# Designing a minibinder against an Armatimonadota HTH-type transcriptional regulator

The binder covers a largely helical surface on an HTH-type transcriptional regulator from an Armatimonadota bacterium. This surface joins the target's N-terminal loop and the helix after it to helices from the middle and end of the chain, forming a hydrophobic face bordered by arginines. The binder has 82 residues and three helices, the first of which supplies most of the contacts.

Target sequence (possibly one domain of the protein): MSSSWGINRTMAQIHALLFITGQALEVNEIMDRLQISRGNASMNLRELMDWGIVRRFRQPGDRKDTYVSETDPYQMFLRVVRERKRREIDPTADAIREVLGKLPESDPDEEVKGLRTRLFALLEIFDLIDIAYNQVFGSEIGVDEIRDLVRNTKLDKLAMKREISS

Starting binder: GPFDGLKFKSDEHFEEFFFIMLTKVWGYALDNPDGDPDAIKEMQEMLDETRDAAEEHYEETGNKKLLDESIEILNEWMEALQ

Here is the predicted structure of the unmutated complex.
């Protein structure tokens, strides 16, 4: 799967379906609603459970597993940030700091200047994530502030969108 | 769409769904910092699904202020992905 970096559209659809219904659903119900294969559903459910935002609910007996969304969306956000931090952000930020430490501070090469700029922009994003993560652990930041942080995000900075004419 | 016919229990329930969808797009952008066209298309489709849900919720509730606020944010995000 070319979009296996931890989030894809199907994963978002499964999570949203579970959240909207507020019910524990079987894989077959998810498959039918979203018109996806069992393999696709199972893989995405496993990822959602690894992030701590979906739980598998099981009773003894012949019943199939059911899956339910966490109900607190801000806890869900924090769990996504935690999983990203653990899997990708901390190691990547460390690698970026290492590369920046090896780059000359004043190099006239335009490719080096561009690389430094992009790497600093990525570190700024990682610093923002780290602040949100640490402040919620310390209970310094409320729900409204987390909501505003996400809502006010400039996606062009995150997606590193480039102007074609530049 | 994938949420057609599902009703939110309240304006707050919709706002929580809206936040969830935004955090998914946000995470997708972090995964794809190089602007991969396929990733951009996926993010645009998620925003469109969120817009459809906001419009359906408005049809059920009549809360135009919530719709307008939601659409304003979605338009800003969609523009950033152009």
């Amino acid at each position: 799967m070319s979009s296996s970096w931890g989030i894809n559209r199907t994963m978002a659809q499964i999570h949203a379906l579970l959240f909207i219904t507020g019910q524990a659903l079987e894989v077959n119900e998810i498959m039918d609603r979203l018109q996806i294969s069992r393999g696709n559903a199972s893989m995405n459910l496993r990822e959602l459970m690894d992030w701590g935002i979906v739980r598998r609910f099981r009773q003894p007996g012949d019943r199939k597993d059911t899956y339910v969304s966490e109900t607190d969306p801000y806890q869900m956000f924090l769990r996504v940030v935690r999983e990203r931090k653990r899997r990708e952000i901390d190691p990547t930020a460390d690698a970026i700091r290492e590369v920046l430490g090896k780059l000359p501070e004043s190099d006239p090469d335009e490719e080096v200047k561009g690389l430094r700029t992009r790497l600093f922009a990525l570190l700024e994003i990682f610093d923002l994530i780290d602040i949100a993560y640490n402040q919620v652990f310390g209970s310094e930041i409320g729900v409204d502030e987390i909501r505003d942080l996400v809502r006010n995000t400039k996606l062009d900075k995150l997606a590193m969108k480039r102007e074609i004419s530049s | 769409g994938p949420f057609d016919g599902l009703k939110f229990k309240s304006d707050e329930h919709f706002e929580e769904f809206f936040f969830i969808m935004l955090t998914k797009v946000w995470g997708y952008a972090l995964d794809n910092p190089d602007g991969d066209p396929d990733a951009i298309k996926e993010m645009q489709e998620m925003l469109d699904e969120t817009r459809d849900a906001a419009e359906e919720h408005y049809e059920e509730t009549g809360n135009k202020k919530l719709l307008d606020e939601s659409i304003e944010i979605l338009n800003e995000w969609m523009e950033a992905l152009q």

All structures and outcomes here come from computation, with no experiment behind them. Each candidate is built on and compared with the baseline, the best design up to that point.

## 1. Positions 6 and 21

With L to D at position 6 and M to T at position 21, the candidate is expected to be a much weaker binder. Binder L6, in the N-terminal loop, lies against target I20, T21 and R33, while binder M21 in helix 1 only grazes target A12 and A16. The candidate cannot be placed on the target with confidence, so its contacts are unknown. A charge beside target I20 is a plausible cause, although losing the methionine could also matter.

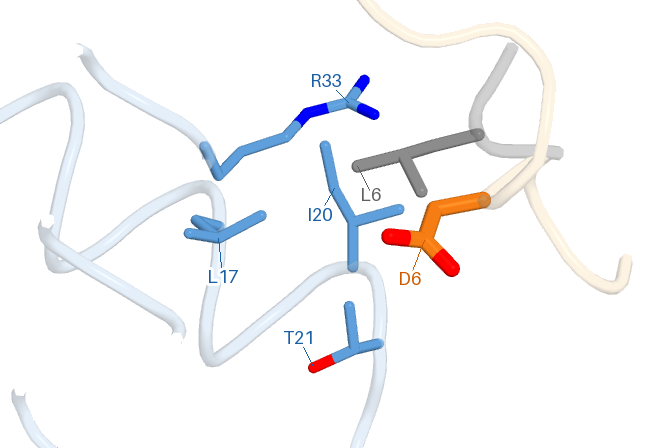
L to D at position 6 near target L17, I20, T21 and R33, with the candidate laid onto the baseline's pose; the old side chain is gray, the new one orange and the target's residues blue. In every panel, a dashed line is a polar contact in that particular model; only those that persist from model to model count as bonds in the text.

## 2. Positions 24 and 27

Changing K to Y at position 24 and G to A at position 27 is predicted to be highly advantageous. Both sit in helix 1. The tyrosine keeps the lysine's contacts with target A12 and H15, including a hydrogen bond to H15, and also reaches target M11 and M76. The alanine meets target I7, where the glycine only brushed target R84. The ring probably fills this site better, and alanine favors a helix, but their contributions cannot be separated. This candidate becomes the baseline.

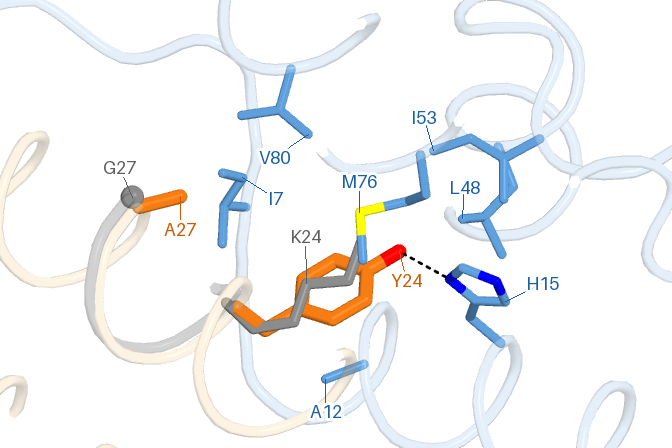
K to Y at position 24 and G to A at position 27, with target I7, A12, H15 and M76.

## 3. Positions 31 and 45

The pair D to W at position 31 and E to Y at position 45 is predicted to be tolerated, without a gain. In helix 1, the tryptophan trades a salt bridge to target R84 for packing against target W5 and E88. In helix 2, the tyrosine still rests on target R9 but cannot pair with its charge. New packing may offset the lost salt bridges, or those may contribute little. The baseline stands.

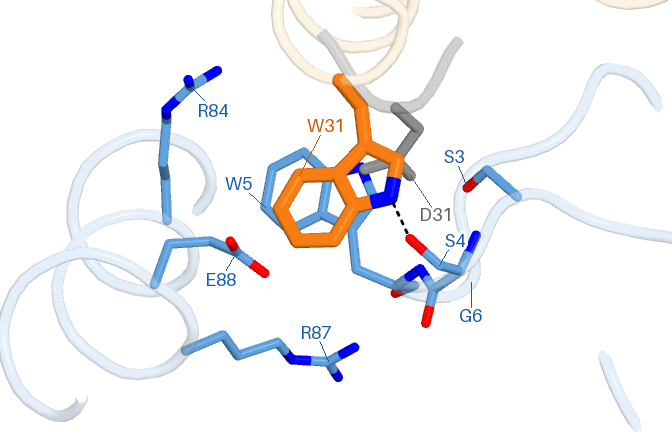
D to W at position 31, with target W5, R84 and E88.

## 4. Position 68

D to N at position 68 leaves predicted binding essentially unchanged. Neither residue at this helix 3 position makes a lasting contact with the target, which probably explains why the charge is dispensable. The substitution is not kept.

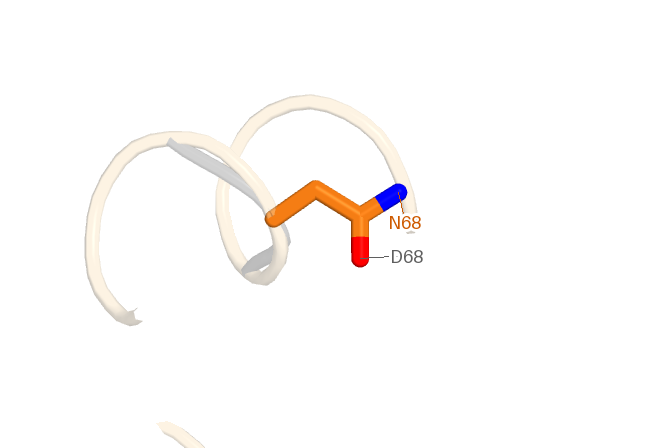
D to N at position 68, with the baseline laid onto the new pose and no target residue close enough to draw.

## 5. Positions 18 and 35

A candidate with F to V at position 18 and G to L at position 35 is expected to bind about as well as the baseline. The smaller valine in helix 1 nearly gives up the phenylalanine's contact with target R151. The leucine, in the following loop, just reaches target L158 and R162, where the glycine had no regular partner. Both positions appear peripheral, and neither substitution is retained.

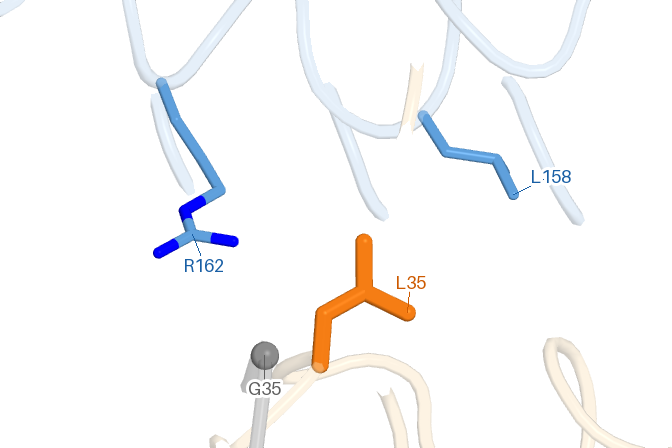
G to L at position 35, with target L158 and R162.

## 6. Position 2

P to I at position 2 is predicted to be neutral. The isoleucine keeps the proline's contact with target Q13, adds one with target L34, and forms a backbone hydrogen bond to target R33. Its neighbor, binder F3, loses touch with target Q13, so the loop may simply be exchanging one contact for another. Proline stays.

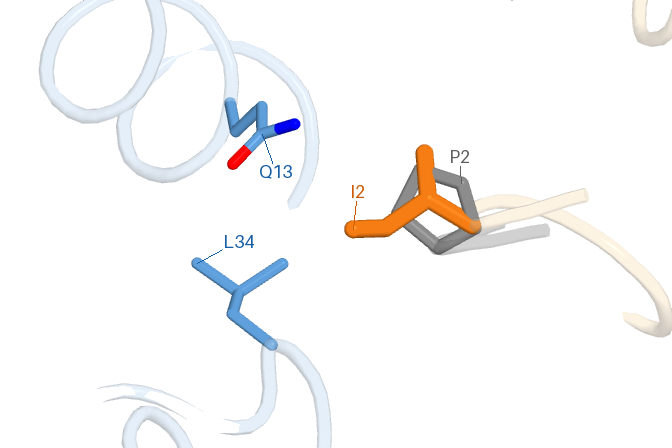
P to I at position 2, with target Q13 and L34.

## 7. Position 23

T to L at position 23 is predicted to be severely damaging. The threonine, in the middle of helix 1, fits against target M76 and F77, whereas the leucine retains only F77. Nearby, binder F19 loses target F77 and binder I20 loses target P73. Although leucine is more hydrophobic, its extra bulk probably keeps the helix from seating properly. The substitution is discarded.

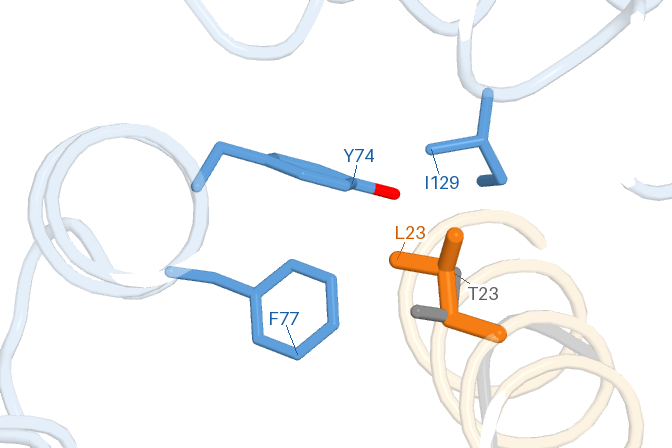
T to L at position 23 near target Y74, F77 and I129, with the baseline laid onto the new pose.

## 8. Position 49

Substituting E to Q at position 49 is predicted to be tolerated, with no real change. In helix 2, the amide preserves the hydrogen bond to target Q13 but gives up the salt bridge to target R9. Binder E45 still pairs with that arginine, which may make a second acid unnecessary. The baseline keeps its glutamate.

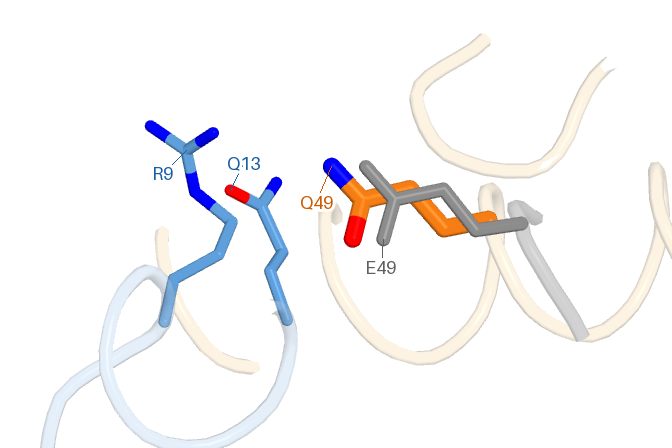
E to Q at position 49, with target R9 and Q13.

## 9. Position 80

With A to M at position 80, the candidate is expected to be neither a stronger nor a weaker binder. The alanine in helix 3 is only in glancing contact with target L155 and D156, and the methionine finds no consistent partner. Extra length at this edge seems to offer nothing, and it is not carried forward.

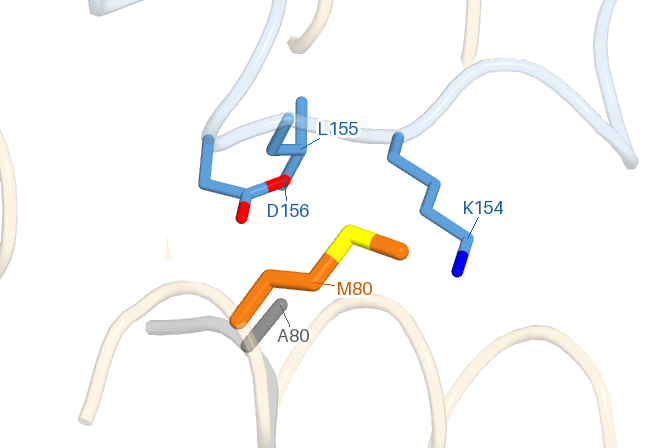
A to M at position 80, with target K154, L155 and D156.

## 10. Positions 19 and 30

Combining F to Y at position 19 with L to Y at position 30 is expected to give a weaker binder. Binder F19 nestles among target P73, Y74, F77, I146, R147 and V150, but its replacement only skims P73 and Y74. Farther along helix 1, binder Y30 settles against target R84, which the leucine hardly reached. The likeliest reading is that a hydroxyl fits poorly in the mostly nonpolar pocket around position 19, though position 30 may share the cost. Both substitutions are dropped.

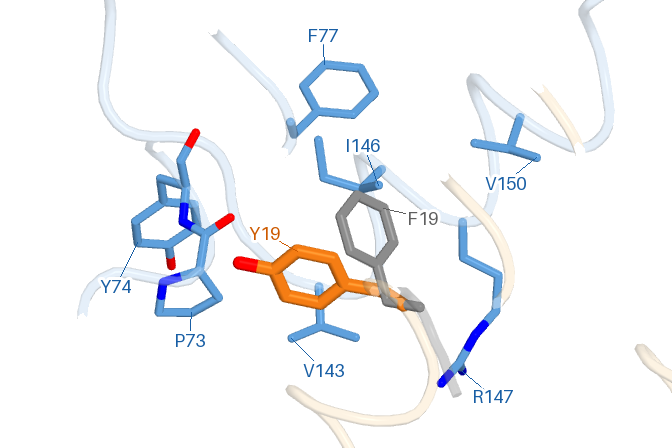
F to Y at position 19, with target P73, Y74, F77, I146, R147 and V150.

## 11. Positions 3 and 27

Together, F to Y at position 3 and A to L at position 27 are predicted to make little difference. The tyrosine in the N-terminal loop covers target Q13, A16 and I20, just as the phenylalanine does. The leucine holds on to target I7 and extends to target V80. Both sites seem to have room for a larger residue, but the baseline is unchanged.

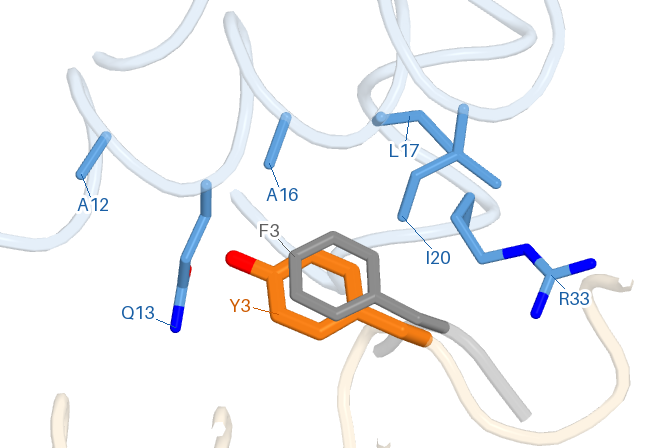
F to Y at position 3, with target Q13, A16 and I20.

## 12. Positions 3 and 34

The substitutions F to I at position 3 and D to Q at position 34 are predicted to be damaging. The isoleucine stays on target A16 and I20 but falls short of target Q13. Loop position 34 has no stable target contact with either residue. This points to the lost aromatic ring, though an indirect effect from position 34 remains possible. Neither is adopted.

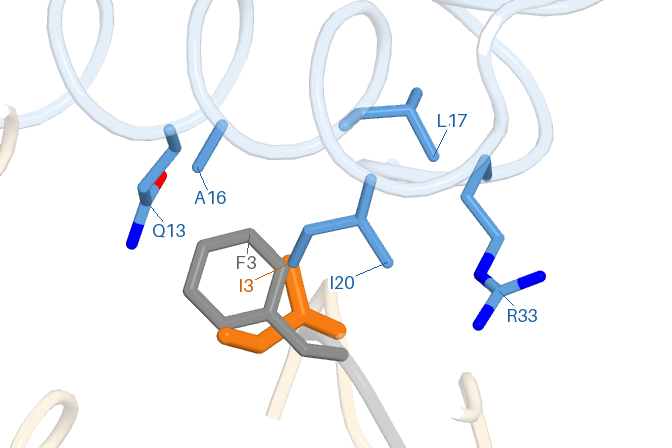
F to I at position 3, with target Q13, A16 and I20.

## 13. Position 28

Y to V at position 28 is expected to produce a stronger binder. Both side chains pack against target I7 from helix 1, so their own contacts do not explain the gain. One turn away, binder D31 acquires a hydrogen bond to target S4, while binder F19 loses target P73. The smaller residue may let the target's N-terminal loop settle closer. The valine joins the baseline.

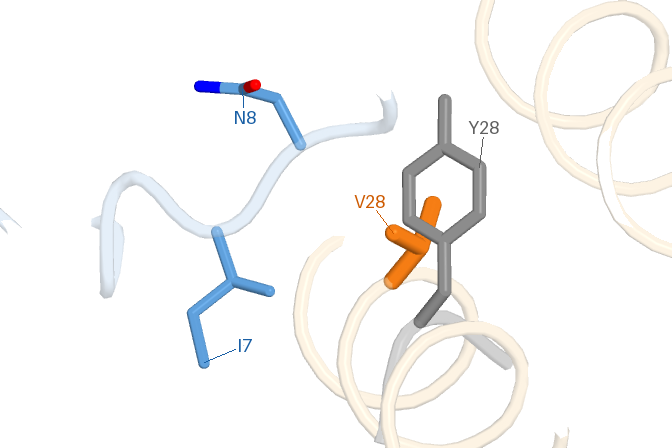
Y to V at position 28, with target I7 and N8.

## 14. Positions 3 and 27

With F to L at position 3 and A to E at position 27, a weaker binder is expected. The leucine touches target A16 and L17 but leaves target Q13 and I20. The glutamate keeps target I7, reaches target V80, and forms both a salt bridge and a backbone hydrogen bond with target R84. Binder D31 loses its bond to target S4. The missing ring, a charge beside nonpolar residues, or both may outweigh the new bonds. The baseline stands.

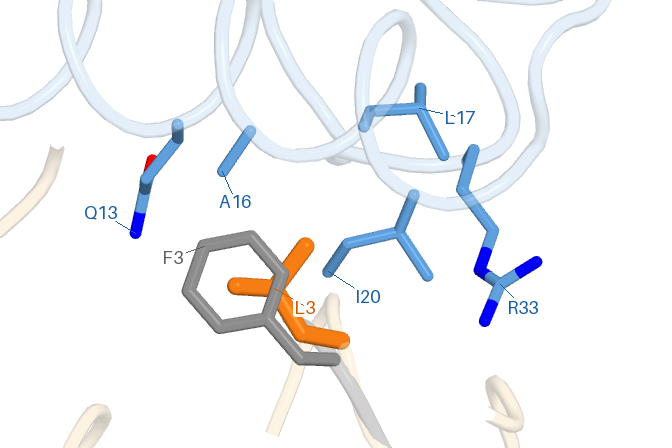
F to L at position 3, with target Q13, A16, L17 and I20.

## 15. Position 2

P to L at position 2 is predicted to be damaging. Like the earlier isoleucine, the leucine contacts target Q13 and L34 while binder F3 loses Q13, so that exchange alone does not explain the decline. This time no backbone bond to target R33 appears, and binder D31 loses its hydrogen bonds to target S4 and the backbone of target W5. These differences may matter, although the baseline has also changed between the two candidates. Proline remains.

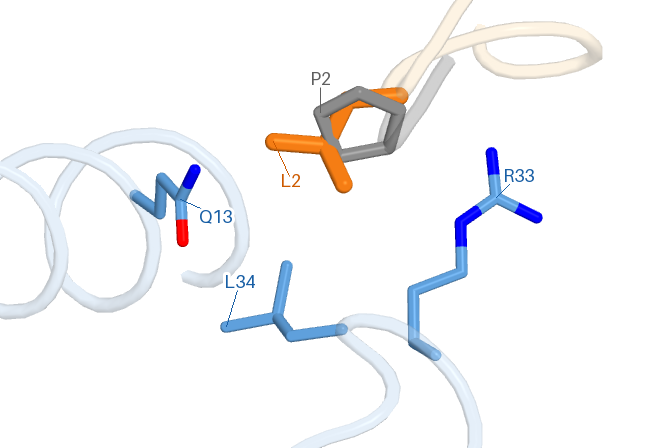
P to L at position 2, with target Q13, R33 and L34.

## 16. Positions 24 and 30

A much weaker binder is expected from Y to F at position 24 together with L to Y at position 30. The phenylalanine retains the packing against target I7, M11, A12, H15 and M76, but has no hydroxyl and loses the hydrogen bond to H15. Binder Y30 keeps target W5 and exchanges target A159 for R84. The lost bond is a plausible cause, but Y30 also appears in the weakened candidate 10, so the two effects cannot be disentangled. Both are discarded.

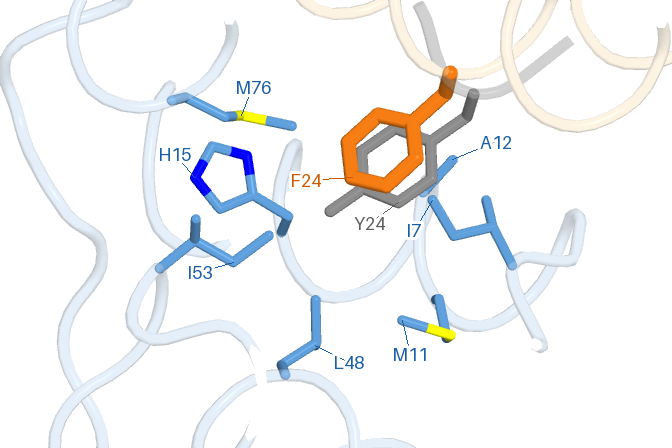
Y to F at position 24, with target I7, M11, A12, H15 and M76.

## 17. Position 42

E to Q at position 42 is predicted to be tolerated, leaving binding about the same. Either residue in helix 2 packs against target R9 and hydrogen-bonds to its backbone, an interaction that needs no charge. The substitution is not kept.

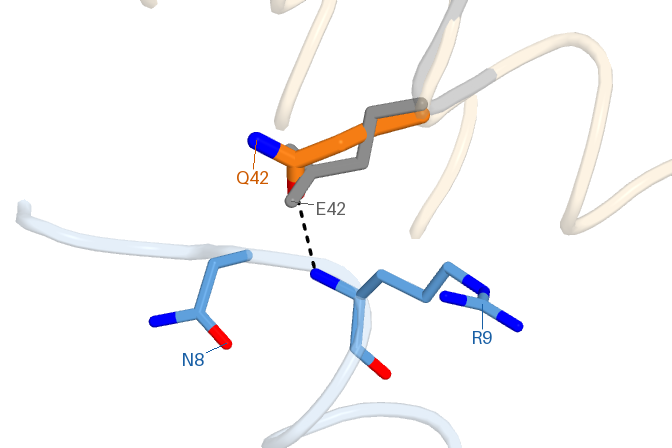
E to Q at position 42, with target N8 and R9.

## The resulting design

Candidate 13 is the best overall, carrying K to Y at position 24, G to A at position 27 and Y to V at position 28. Its interface is modelled with confidence, and it is expected to be a much stronger binder than the starting design.

Final binder: GPFDGLKFKSDEHFEEFFFIMLTYVWAVALDNPDGDPDAIKEMQEMLDETRDAAEEHYEETGNKKLLDESIEILNEWMEALQ

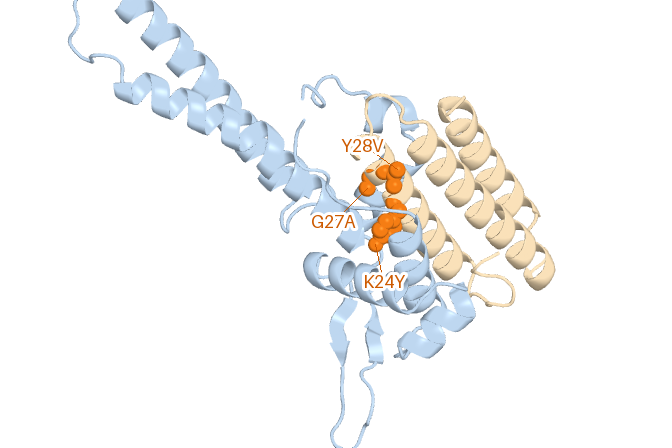
The whole final complex, with the target pale blue, the binder pale orange and the side chains that differ from the start as orange spheres.

## What this target wants from a binder

The predictions favor a closely fitted helix 1. They support phenylalanine at binder position 19 against target Y74, F77 and V150, and a compact threonine at 23 against target M76 and F77. At 24 they favor tyrosine, which both packs and hydrogen-bonds to target H15. Beside target I7, alanine or leucine suits binder position 27, and valine is preferred to tyrosine at 28.

In the binder's N-terminal loop, the predictions lean toward an aromatic ring at 3 and a hydrophobic residue at 6, covering target I20. Helix 2 offers polar partners to target R9 and Q13, but no single acid tested there appears essential.

The clearest substitutions to avoid are leucine at binder positions 23 and 2. Aspartate at 6, threonine at 21, tyrosine at 19 or 30, phenylalanine at 24, glutamate at 27, glutamine at 34, and isoleucine or leucine at 3 are also suspect, though each appears only in a pair. Added bulk or salt bridges at the rim bring no predicted gain in these candidates; the gains come from adjusting helix 1 where it meets the target's N-terminal loop and first helix.